The surface that this nanobody covers on its target, a DUF4352 domain-containing protein from Clostridium botulinum, is made mostly of loops, with a short stretch of helix among them. It mixes aromatic rings and prolines with a generous scattering of acidic side chains.

Target sequence: MTLNTPLLVETENGNYNLTIEGARATDNRNEFSEKEVKQVVFLDYTYENVSFDKDDLYIDEYAFQVLDDEGNVLDTYPVYDENRTPKDTPVGGKCKASGTFAVPTDSKNLNVTFVRGSQKVAKIIVPIN

Starting nanobody: QVQLVESGGGSVQAGGSLRLSCAASGYLRDIFVMAWFRQAPGKGDERVAVIFIRFRQTNYADSVKGRFTISQDNAKNTVYLQMNSLKPEDTALYYCASSLKWVSVNNMDNWGQGTQVTVSS

Backbone model:
């Protein structure tokens, strides 16, 4: 998959589009997180429900397996962008969202795998800006 | 607003276990943070355990680390506090709180009424 290019995701319950838009570092920190971080990074994405009609479409951080440049599996981090919150999205709708990841290194990229259940659907390397 | 209903309080002997429940009136994934607090006689409120719902990450007071566990069940829109190895000093009114957005955990949007836990020797 390619940045800013919709990926058509075909499922037994209908179709949707997923677009990875970029990654942004933030200085926001949560004092109650015990994660040691060098960076906190938003992964920005948009999803559009084309015909997925089992339930409203909802895609959050847990749809992504994310590695840093050293291959560390990244945990989520409890800060968020209030303008990019994942929401239930009915057929014909779209949602602008972000996931938040704790990066323990000075990595320059996120290695992102989009996952559905046990299926690895697509991979992309996303520069951190 | 989110309504919170606690249950599971009661009396136990020292060394015993209890599980508290906090049922939310809305979806857990729409809640940013939930927490358990306790108020013992002659003491101020103590934040016991915190869970960041979407992030499934927790924080504990030093006094309960290793003995208490906060967890979430999204299907039941409920957060639990599993309390093991209970001590008389754990005797308190336990109550849960939630916030839909990040604020100080001491300044939560919604509060439950509480459930009493009494630990006897």
């Amino acid at each position: 998959m390619t940045l800013n290019t919709p990926l058509l995701v075909e499922t037994e319950n209908g179709n949707y589009n997923l677009t990875i838009e970029g990654a942004r570092a933030t200085d926001n920190r949560n004092e109650f997180s015990e994660k040691e971080v060098k960076q906190v990074v938003f992964l920005d994405y948009t999803y559009e429900n084309v015909s997925f009609d089992k339930d409203d479409l909802y895609i959050d951080e847990y749809a992504f397996q994310v590695l840093d440049d050293e291959g560390n599996v990244l945990d989520t981090y409890p800060v968020y962008d209030e303008n990019r919150t994942p929401k239930d999205t009915p057929v014909g709708g779209k949602c602008k969202a972000s996931g938040t990841f704790a990066v323990p290194t000075d990595s320059k990229n996120l290695n992102v795998t989009f996952v559905r259940g046990s299926q690895k659907v697509a991979k992309i390397i996303v520069p951190i800006n | 607003q989110v309504q919170l209903v606690e249950s599971g309080g009661g009396s136990v002997q020292a060394g015993g276990s209890l599980r508290l429940s906090c049922a939310a009136s809305g979806y857990l994934r729409d809640i940013f943070v939930m927490a358990w607090f306790r108020q013992a006689p002659g003491k101020g409120d103590e934040r016991v355990a915190v869970i960041f719902i979407r992030f499934r990450q927790t924080n504990y007071a030093d006094s309960v680390k290793g003995r208490f566990t906060i967890s979430q069940d999204n299907a039941k829109n409920t957060v639990y506090l599993q309390m093991n190895s209970l001590k008389p000093e754990d005797t308190a009114l336990y109550y849960c709180a939630s916030s839909l957005k990040w604020v100080s955990v001491n300044n939560m949007d919604n509060w439950g009424q509480g459930t009493q836990v009494t630990v006897s020797s």

Residues are numbered sequentially along each chain, not by an antibody scheme. Every structure and every change in binding described here was computed, and none was measured. Each new design was made from, and compared with, the best one so far, called the working design.

## Design 1: positions 56 and 102

Arg56→Gly/Trp102→Tyr changed both CDR2 and CDR3. Arg56 had rested against the target's Tyr62, while Trp102 lay on its Asn30 and Phe32 and made a backbone hydrogen bond to Tyr80.

Computed binding went down, and the pair was dropped. Glycine made no lasting contact. Tyrosine kept the packing, but the bond to Tyr80 passed to the binder's Leu100. Lost side-chain bulk at either position could be responsible.

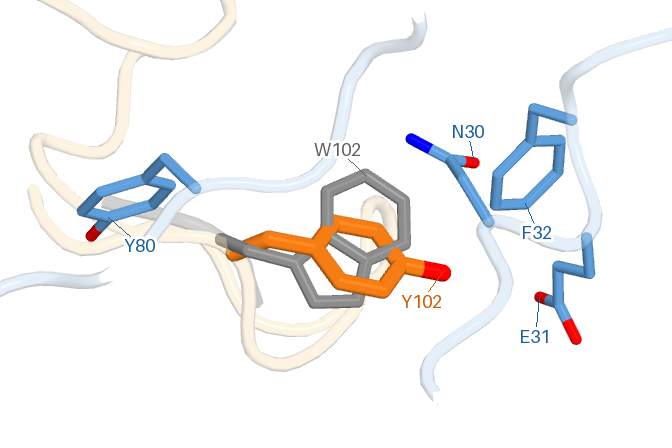
Trp102→Tyr beside the target's Asn30, Phe32 and Tyr80, with the old side chain gray, the new one orange and target residues blue. In every panel, a dashed line is a polar contact in that particular model; the text counts only contacts that most of the models share.

## Design 2: positions 52 and 54

Both swaps in Phe52→Leu/Arg54→Tyr fell in CDR2. Phe52 had touched the target's Asn30, Phe32 and Pro78. Arg54 had formed a salt bridge with Glu61, leaned on Pro86 and made a backbone hydrogen bond to Tyr62.

This was a far poorer predicted binder, with no reliable placement on the target. An aromatic ring and a positive charge had gone together, so the blame could not be divided.

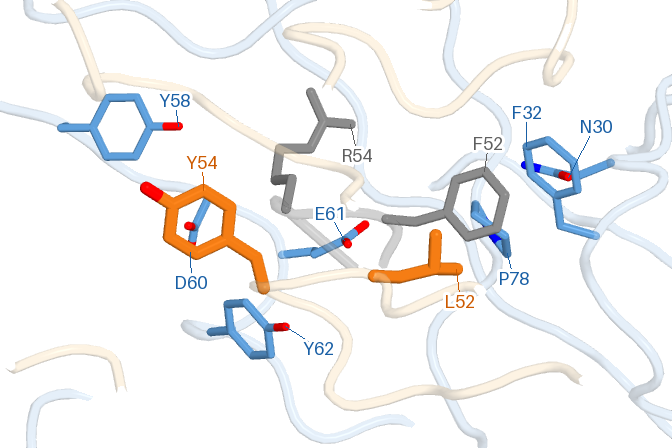
Phe52→Leu/Arg54→Tyr with the target's Phe32, Glu61, Tyr62 and Pro78.

## Design 3: position 55

Phe55→Leu replaced a CDR2 ring that sat against the target's Tyr77 and Pro78, in a residue that also made backbone hydrogen bonds to Tyr62 and Thr76.

Computed binding fell sharply, and the model could not settle on a complex. Leucine is hydrophobic too, which suggested that the site needed the size or flat shape of a ring.

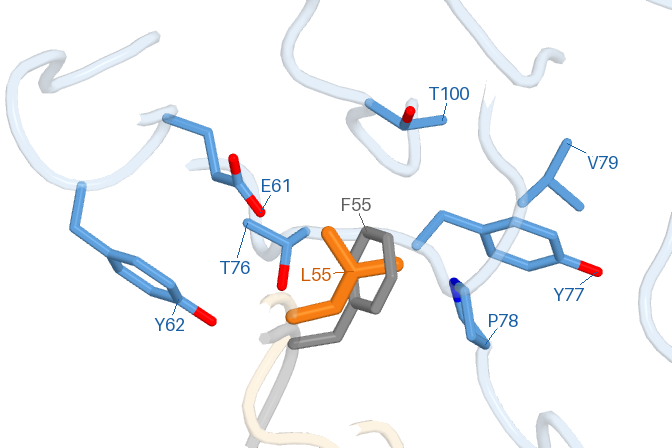
Phe55→Leu among the target's Tyr62, Thr76, Tyr77 and Pro78.

## Design 4: position 55

Phe55→Gly removed the side chain from the same spot against the target's Tyr77 and Pro78.

The result was a much poorer predicted binder with no trustworthy pose. Glycine can still make backbone hydrogen bonds, but those probably depended on the ring to seat the loop.

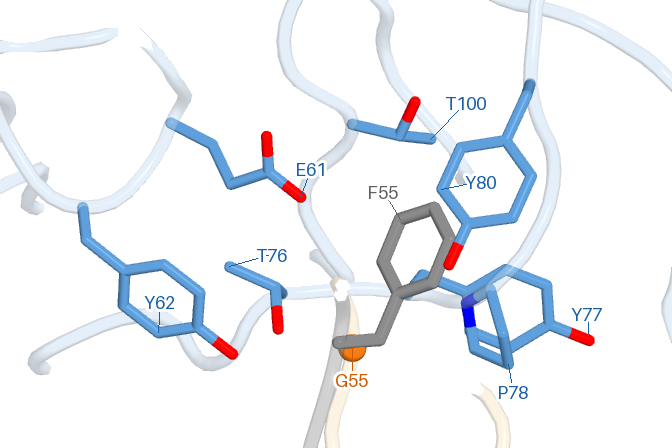
Phe55→Gly with the target's Tyr62, Thr76, Tyr77 and Pro78.

## Design 5: position 30

Asp30→Asn neutralized a CDR1 residue that had no persistent contact with the target.

Computed binding went up, and this became the working design. The asparagine made no stable contact either, so direct interactions did not explain the gain. Removing a negative charge may have eased repulsion from the acidic surface around the target's Asp88.

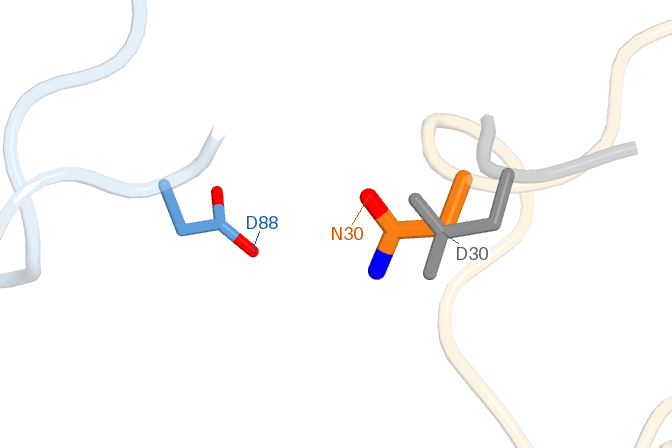
Asp30→Asn shown with the target's Asp88.

## Design 6: position 56

Arg56→Phe altered the CDR2 residue that, in the working design, both lay against and hydrogen-bonded to the target's Tyr62.

It gave a poorer predicted binder, so arginine stayed. Phenylalanine preserved the packing without the hydrogen bond. The binder's Phe55 and Gln57 also lost bonds to the target's Thr76, although new backbone bonds to Tyr62 and Tyr80 appeared. Arginine's polar tip may have helped position the loop.

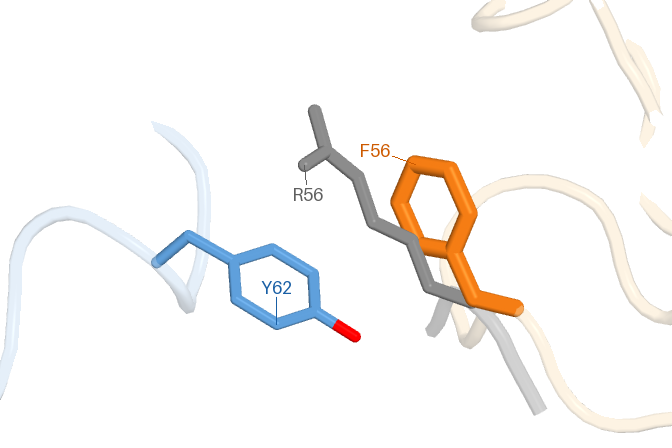
Arg56→Phe next to the target's Tyr62.

## Design 7: position 54

Arg54→Gly stripped away the side chain that paired with the target's Glu61 and pressed against Asp60 and Pro86.

Computed binding dropped steeply, and no convincing complex emerged. This time position 54 had changed alone, implicating the arginine's charge and reach, though glycine may also have loosened the loop.

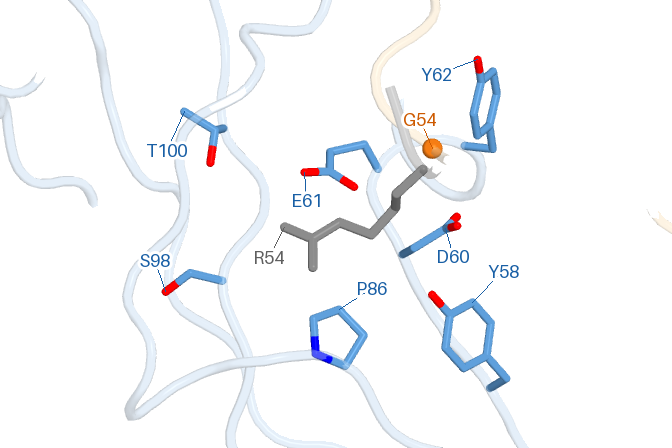
Arg54→Gly overlaid on the working design's pose, near the target's Asp60, Glu61 and Pro86.

## Design 8: position 29

Arg29→Lys exchanged one basic residue for another in CDR1, where arginine had lain along the target's Tyr58 and formed a salt bridge with Asp88.

Computed binding was essentially unchanged, and the working design kept its arginine. Lysine held the salt bridge but let go of Tyr58, while the binder's Asn59 gained a hydrogen bond to the target's Glu34. Charge seemed to be the main requirement here.

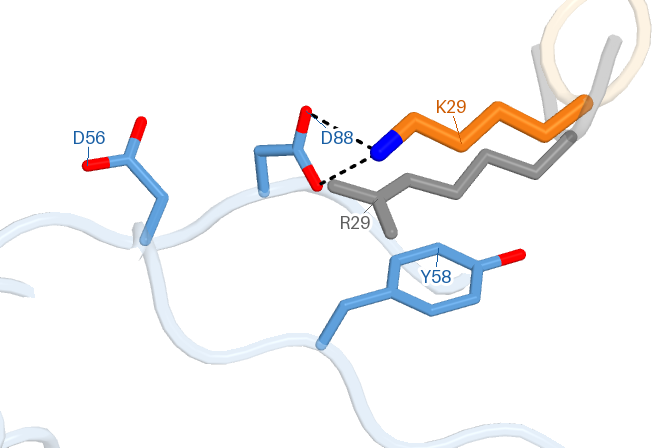
Arg29→Lys with the target's Tyr58 and Asp88.

## Design 9: position 32

Phe32→Tyr added a hydroxyl to the binder's CDR1 ring that touched the target's Pro78 and Tyr80.

The design was neither a better nor a poorer predicted binder to any clear degree, and the swap was not kept. Tyrosine stayed against Tyr80 and traded packing on Pro78 for hydrogen bonds to that residue's backbone and the target's Asn30. Those bonds perhaps only repaid the cost of taking the hydroxyl out of water.

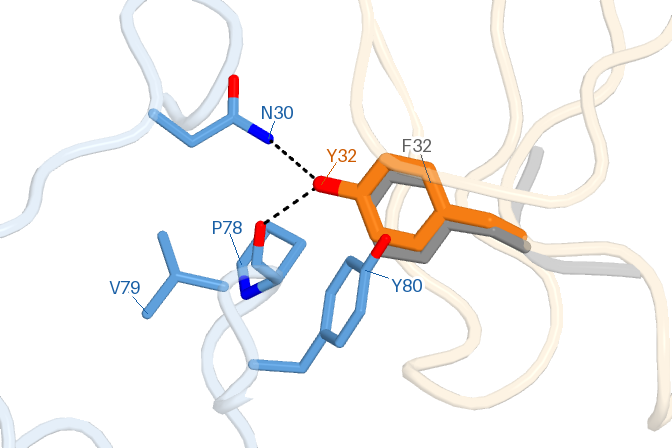
The binder's Phe32→Tyr beside the target's Asn30, Pro78 and Tyr80.

## Design 10: position 57

Gln57→Asp put an acid into CDR2, where glutamine had hydrogen-bonded to the target's Thr76 and rested on Pro78.

This made a better predicted binder and was carried forward. Aspartate stayed on Pro78 but exchanged the Thr76 bonds for a hydrogen bond to Ser33 and a salt bridge with Lys35. It probably profited from finding a positive partner on a largely acidic surface.

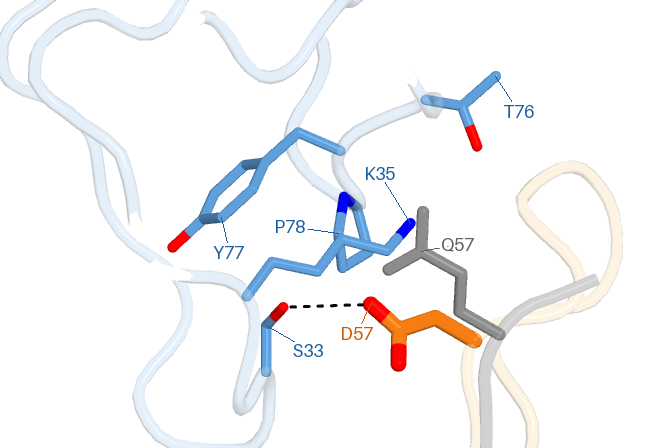
Gln57→Asp with the target's Ser33, Lys35, Thr76 and Pro78.

## Design 11: position 29

Arg29→Gln substituted a neutral side chain for the one that met the target's Tyr58 and Asp88.

Computed binding declined, and the swap was discarded. Glutamine still touched Tyr58 but could not form the salt bridge, and the binder's Phe55 slipped off the target's Thr76. Since lysine had been tolerated with the opposite trade, the charge pair looked more valuable than the packing.

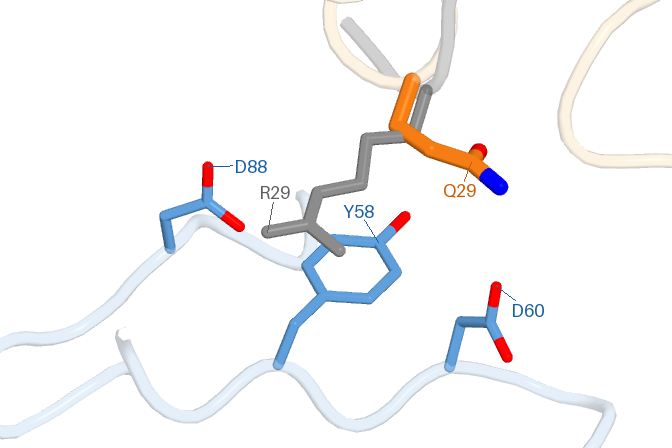
Arg29→Gln near the target's Tyr58 and Asp88.

## Design 12: position 54

Arg54→Lys changed the shape of the positive side chain that bridged to the target's Glu61 and lay against Asp60 and Pro86.

The design was a far poorer predicted binder. Lysine kept the salt bridge and added hydrogen bonds to Tyr58 and, through the backbone, Tyr62, but lost arginine's packing. Next door, the binder's Phe55 lost its backbone bonds and Arg56 came off the target's Tyr62. Arginine's broad, flat guanidinium group apparently supplied a fit that charge alone could not.

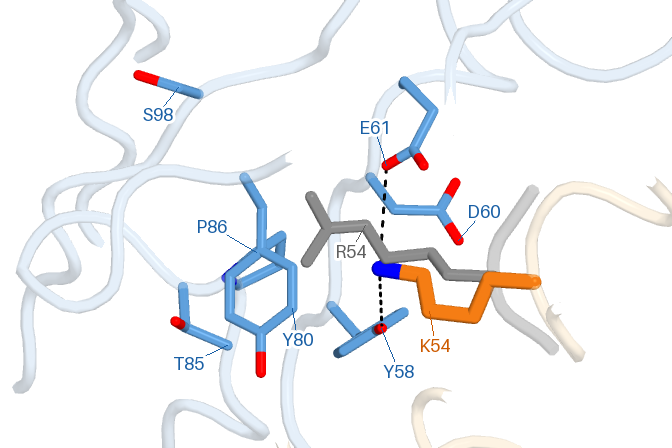
Arg54→Lys among the target's Tyr58, Asp60, Glu61 and Pro86.

## Design 13: position 54

Arg54→Ala left just a methyl group where arginine had reached the target's Asp60, Glu61 and Pro86.

Computed binding went down a long way. Only a backbone hydrogen bond to Tyr62 held this position, and the binder's Phe55 lost its bond to the target's Thr76. Alanine is less flexible than glycine, so the missing side chain was the likelier explanation for both results.

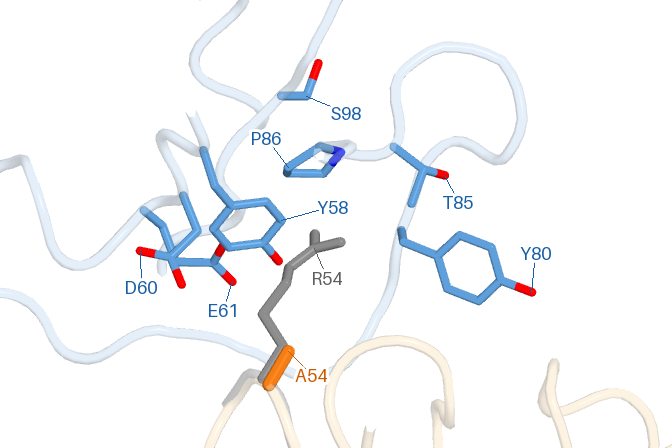
Arg54→Ala with the target's Asp60, Glu61 and Pro86.

## Design 14: position 55

Phe55→Ile put a branched side chain in place of the ring lying across the target's Thr76, Tyr77 and Pro78.

A much poorer predicted binder resulted, and its position on the target was uncertain. Like leucine, isoleucine presumably could not reproduce the ring's flat face.

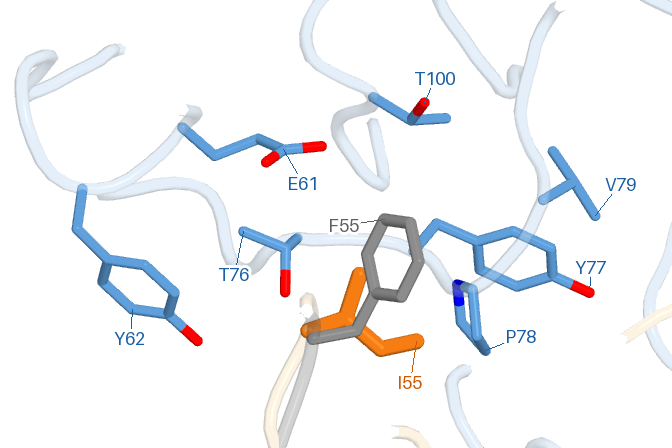
Phe55→Ile overlaid on the working design's pose, by the target's Thr76, Tyr77 and Pro78.

## Design 15: positions 27 and 105

Tyr27→Arg/Val105→Leu combined a CDR1 swap with one in CDR3. Tyr27 had only grazed the target's Asp88, and Val105 had rested on the target's Phe32.

Computed binding rose, and both swaps entered the working design. Arg27 formed salt bridges with the target's Asp55 and Asp88, while the larger Leu105 stayed on the same ring as valine had. The added charge is an appealing explanation, but neither swap was tested alone.

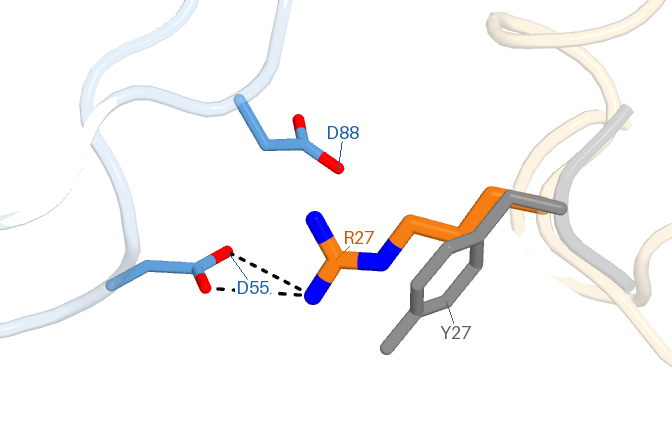
Tyr27→Arg with the target's Asp55 and Asp88.

## Design 16: positions 52 and 54

Phe52→His/Arg54→Trp replaced the CDR2 ring touching the target's Asn30, Phe32 and Pro78, along with the arginine paired with Glu61.

The pair made a far poorer predicted binder that lacked a dependable pose. Given the earlier single swaps, losing Arg54 could have been enough, so little was learned about histidine at 52.

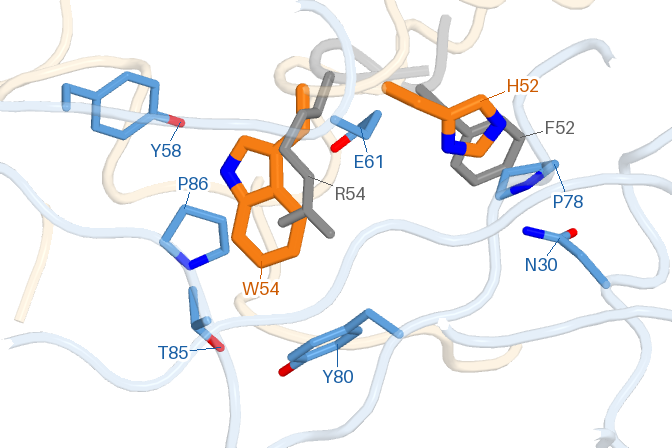
Phe52→His/Arg54→Trp with the target's Asn30, Glu61, Pro78 and Pro86.

## Design 17: position 55

Phe55→Ile was tried on the updated working design, where the ring touched the target's Glu61, Thr76, Tyr77 and Pro78.

Computed binding again fell heavily, although this time the complex could be modelled. Isoleucine kept that packing except at Glu61, and its backbone hydrogen bond moved from Thr76 to Tyr62. The binder's Arg27 also lost its bridge to the target's Asp55. Touching mostly the same residues did not seem to amount to fitting them as well.

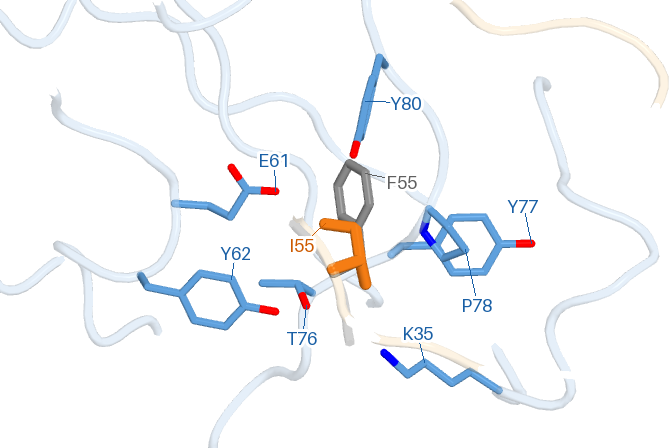
Phe55→Ile among the target's Glu61, Tyr62, Thr76, Tyr77 and Pro78.

## Design 18: positions 29 and 101

Arg29→Gln/Lys101→Asp changed the CDR1 partner of the target's Tyr58 and Asp88, together with a CDR3 lysine that just brushed Tyr80.

This was a far poorer predicted binder, and the model could not place it with confidence. Gln29 alone had cost less on an earlier working design, so Asp101 may have added to the harm by making the binder more negative opposite an acidic surface.

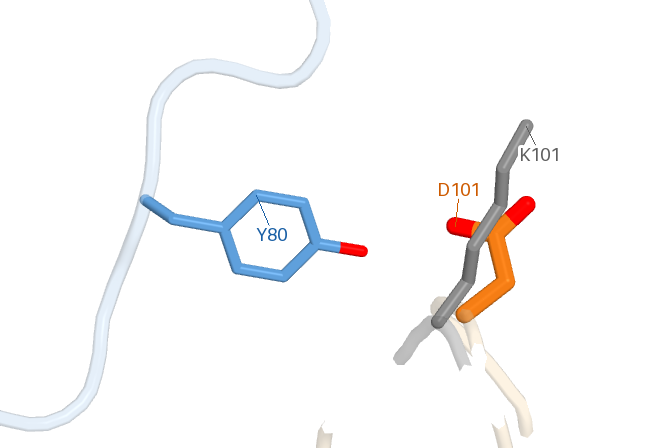
Lys101→Asp overlaid on the working design's pose, beside the target's Tyr80.

## The resulting nanobody

The best overall was Design 15, carrying Tyr27→Arg/Asp30→Asn/Gln57→Asp/Val105→Leu. It was a far better predicted binder than the starting nanobody, and its interface was modelled with confidence.

Final sequence: QVQLVESGGGSVQAGGSLRLSCAASGRLRNIFVMAWFRQAPGKGDERVAVIFIRFRDTNYADSVKGRFTISQDNAKNTVYLQMNSLKPEDTALYYCASSLKWVSLNNMDNWGQGTQVTVSS

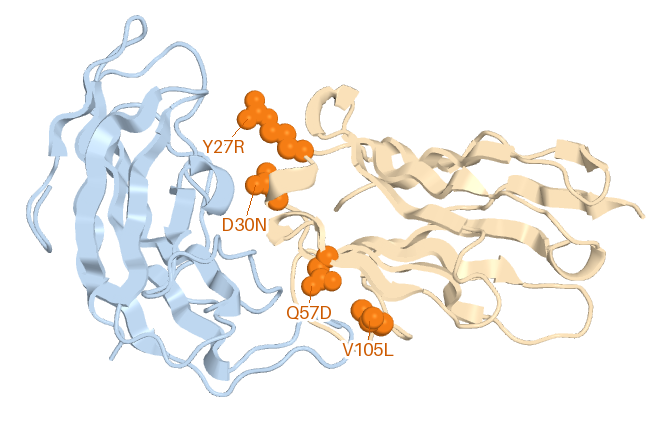
The whole final complex, with the target pale blue, the binder pale orange and the side chains that differ from the start as orange spheres.

## What this target wants from a binder

The predictions favored a CDR2 built around Arg54, against the target's Asp60, Glu61 and Pro86, and Phe55, across its Thr76, Tyr77 and Pro78. Every replacement at either position was very costly, even lysine for arginine or leucine for phenylalanine. Beside them, arginine was preferred at 56, on the target's Tyr62, and aspartate at 57, facing its Ser33 and Lys35.

In CDR1, the predictions favored a positive charge toward the target's Asp88, with arginine or lysine serving at 29, and asparagine over aspartate at 30. The binder's position 32 accepted either phenylalanine or tyrosine against the target's Tyr80. Arg27 and Leu105 helped as a pair. Phe52 and Trp102 joined Leu105 around the target's Phe32, though their individual worth was never isolated.

The changes to avoid, on these predictions, were swapping out Arg54 or Phe55, neutralizing position 29, and probably adding acids where the target offered no positive partner.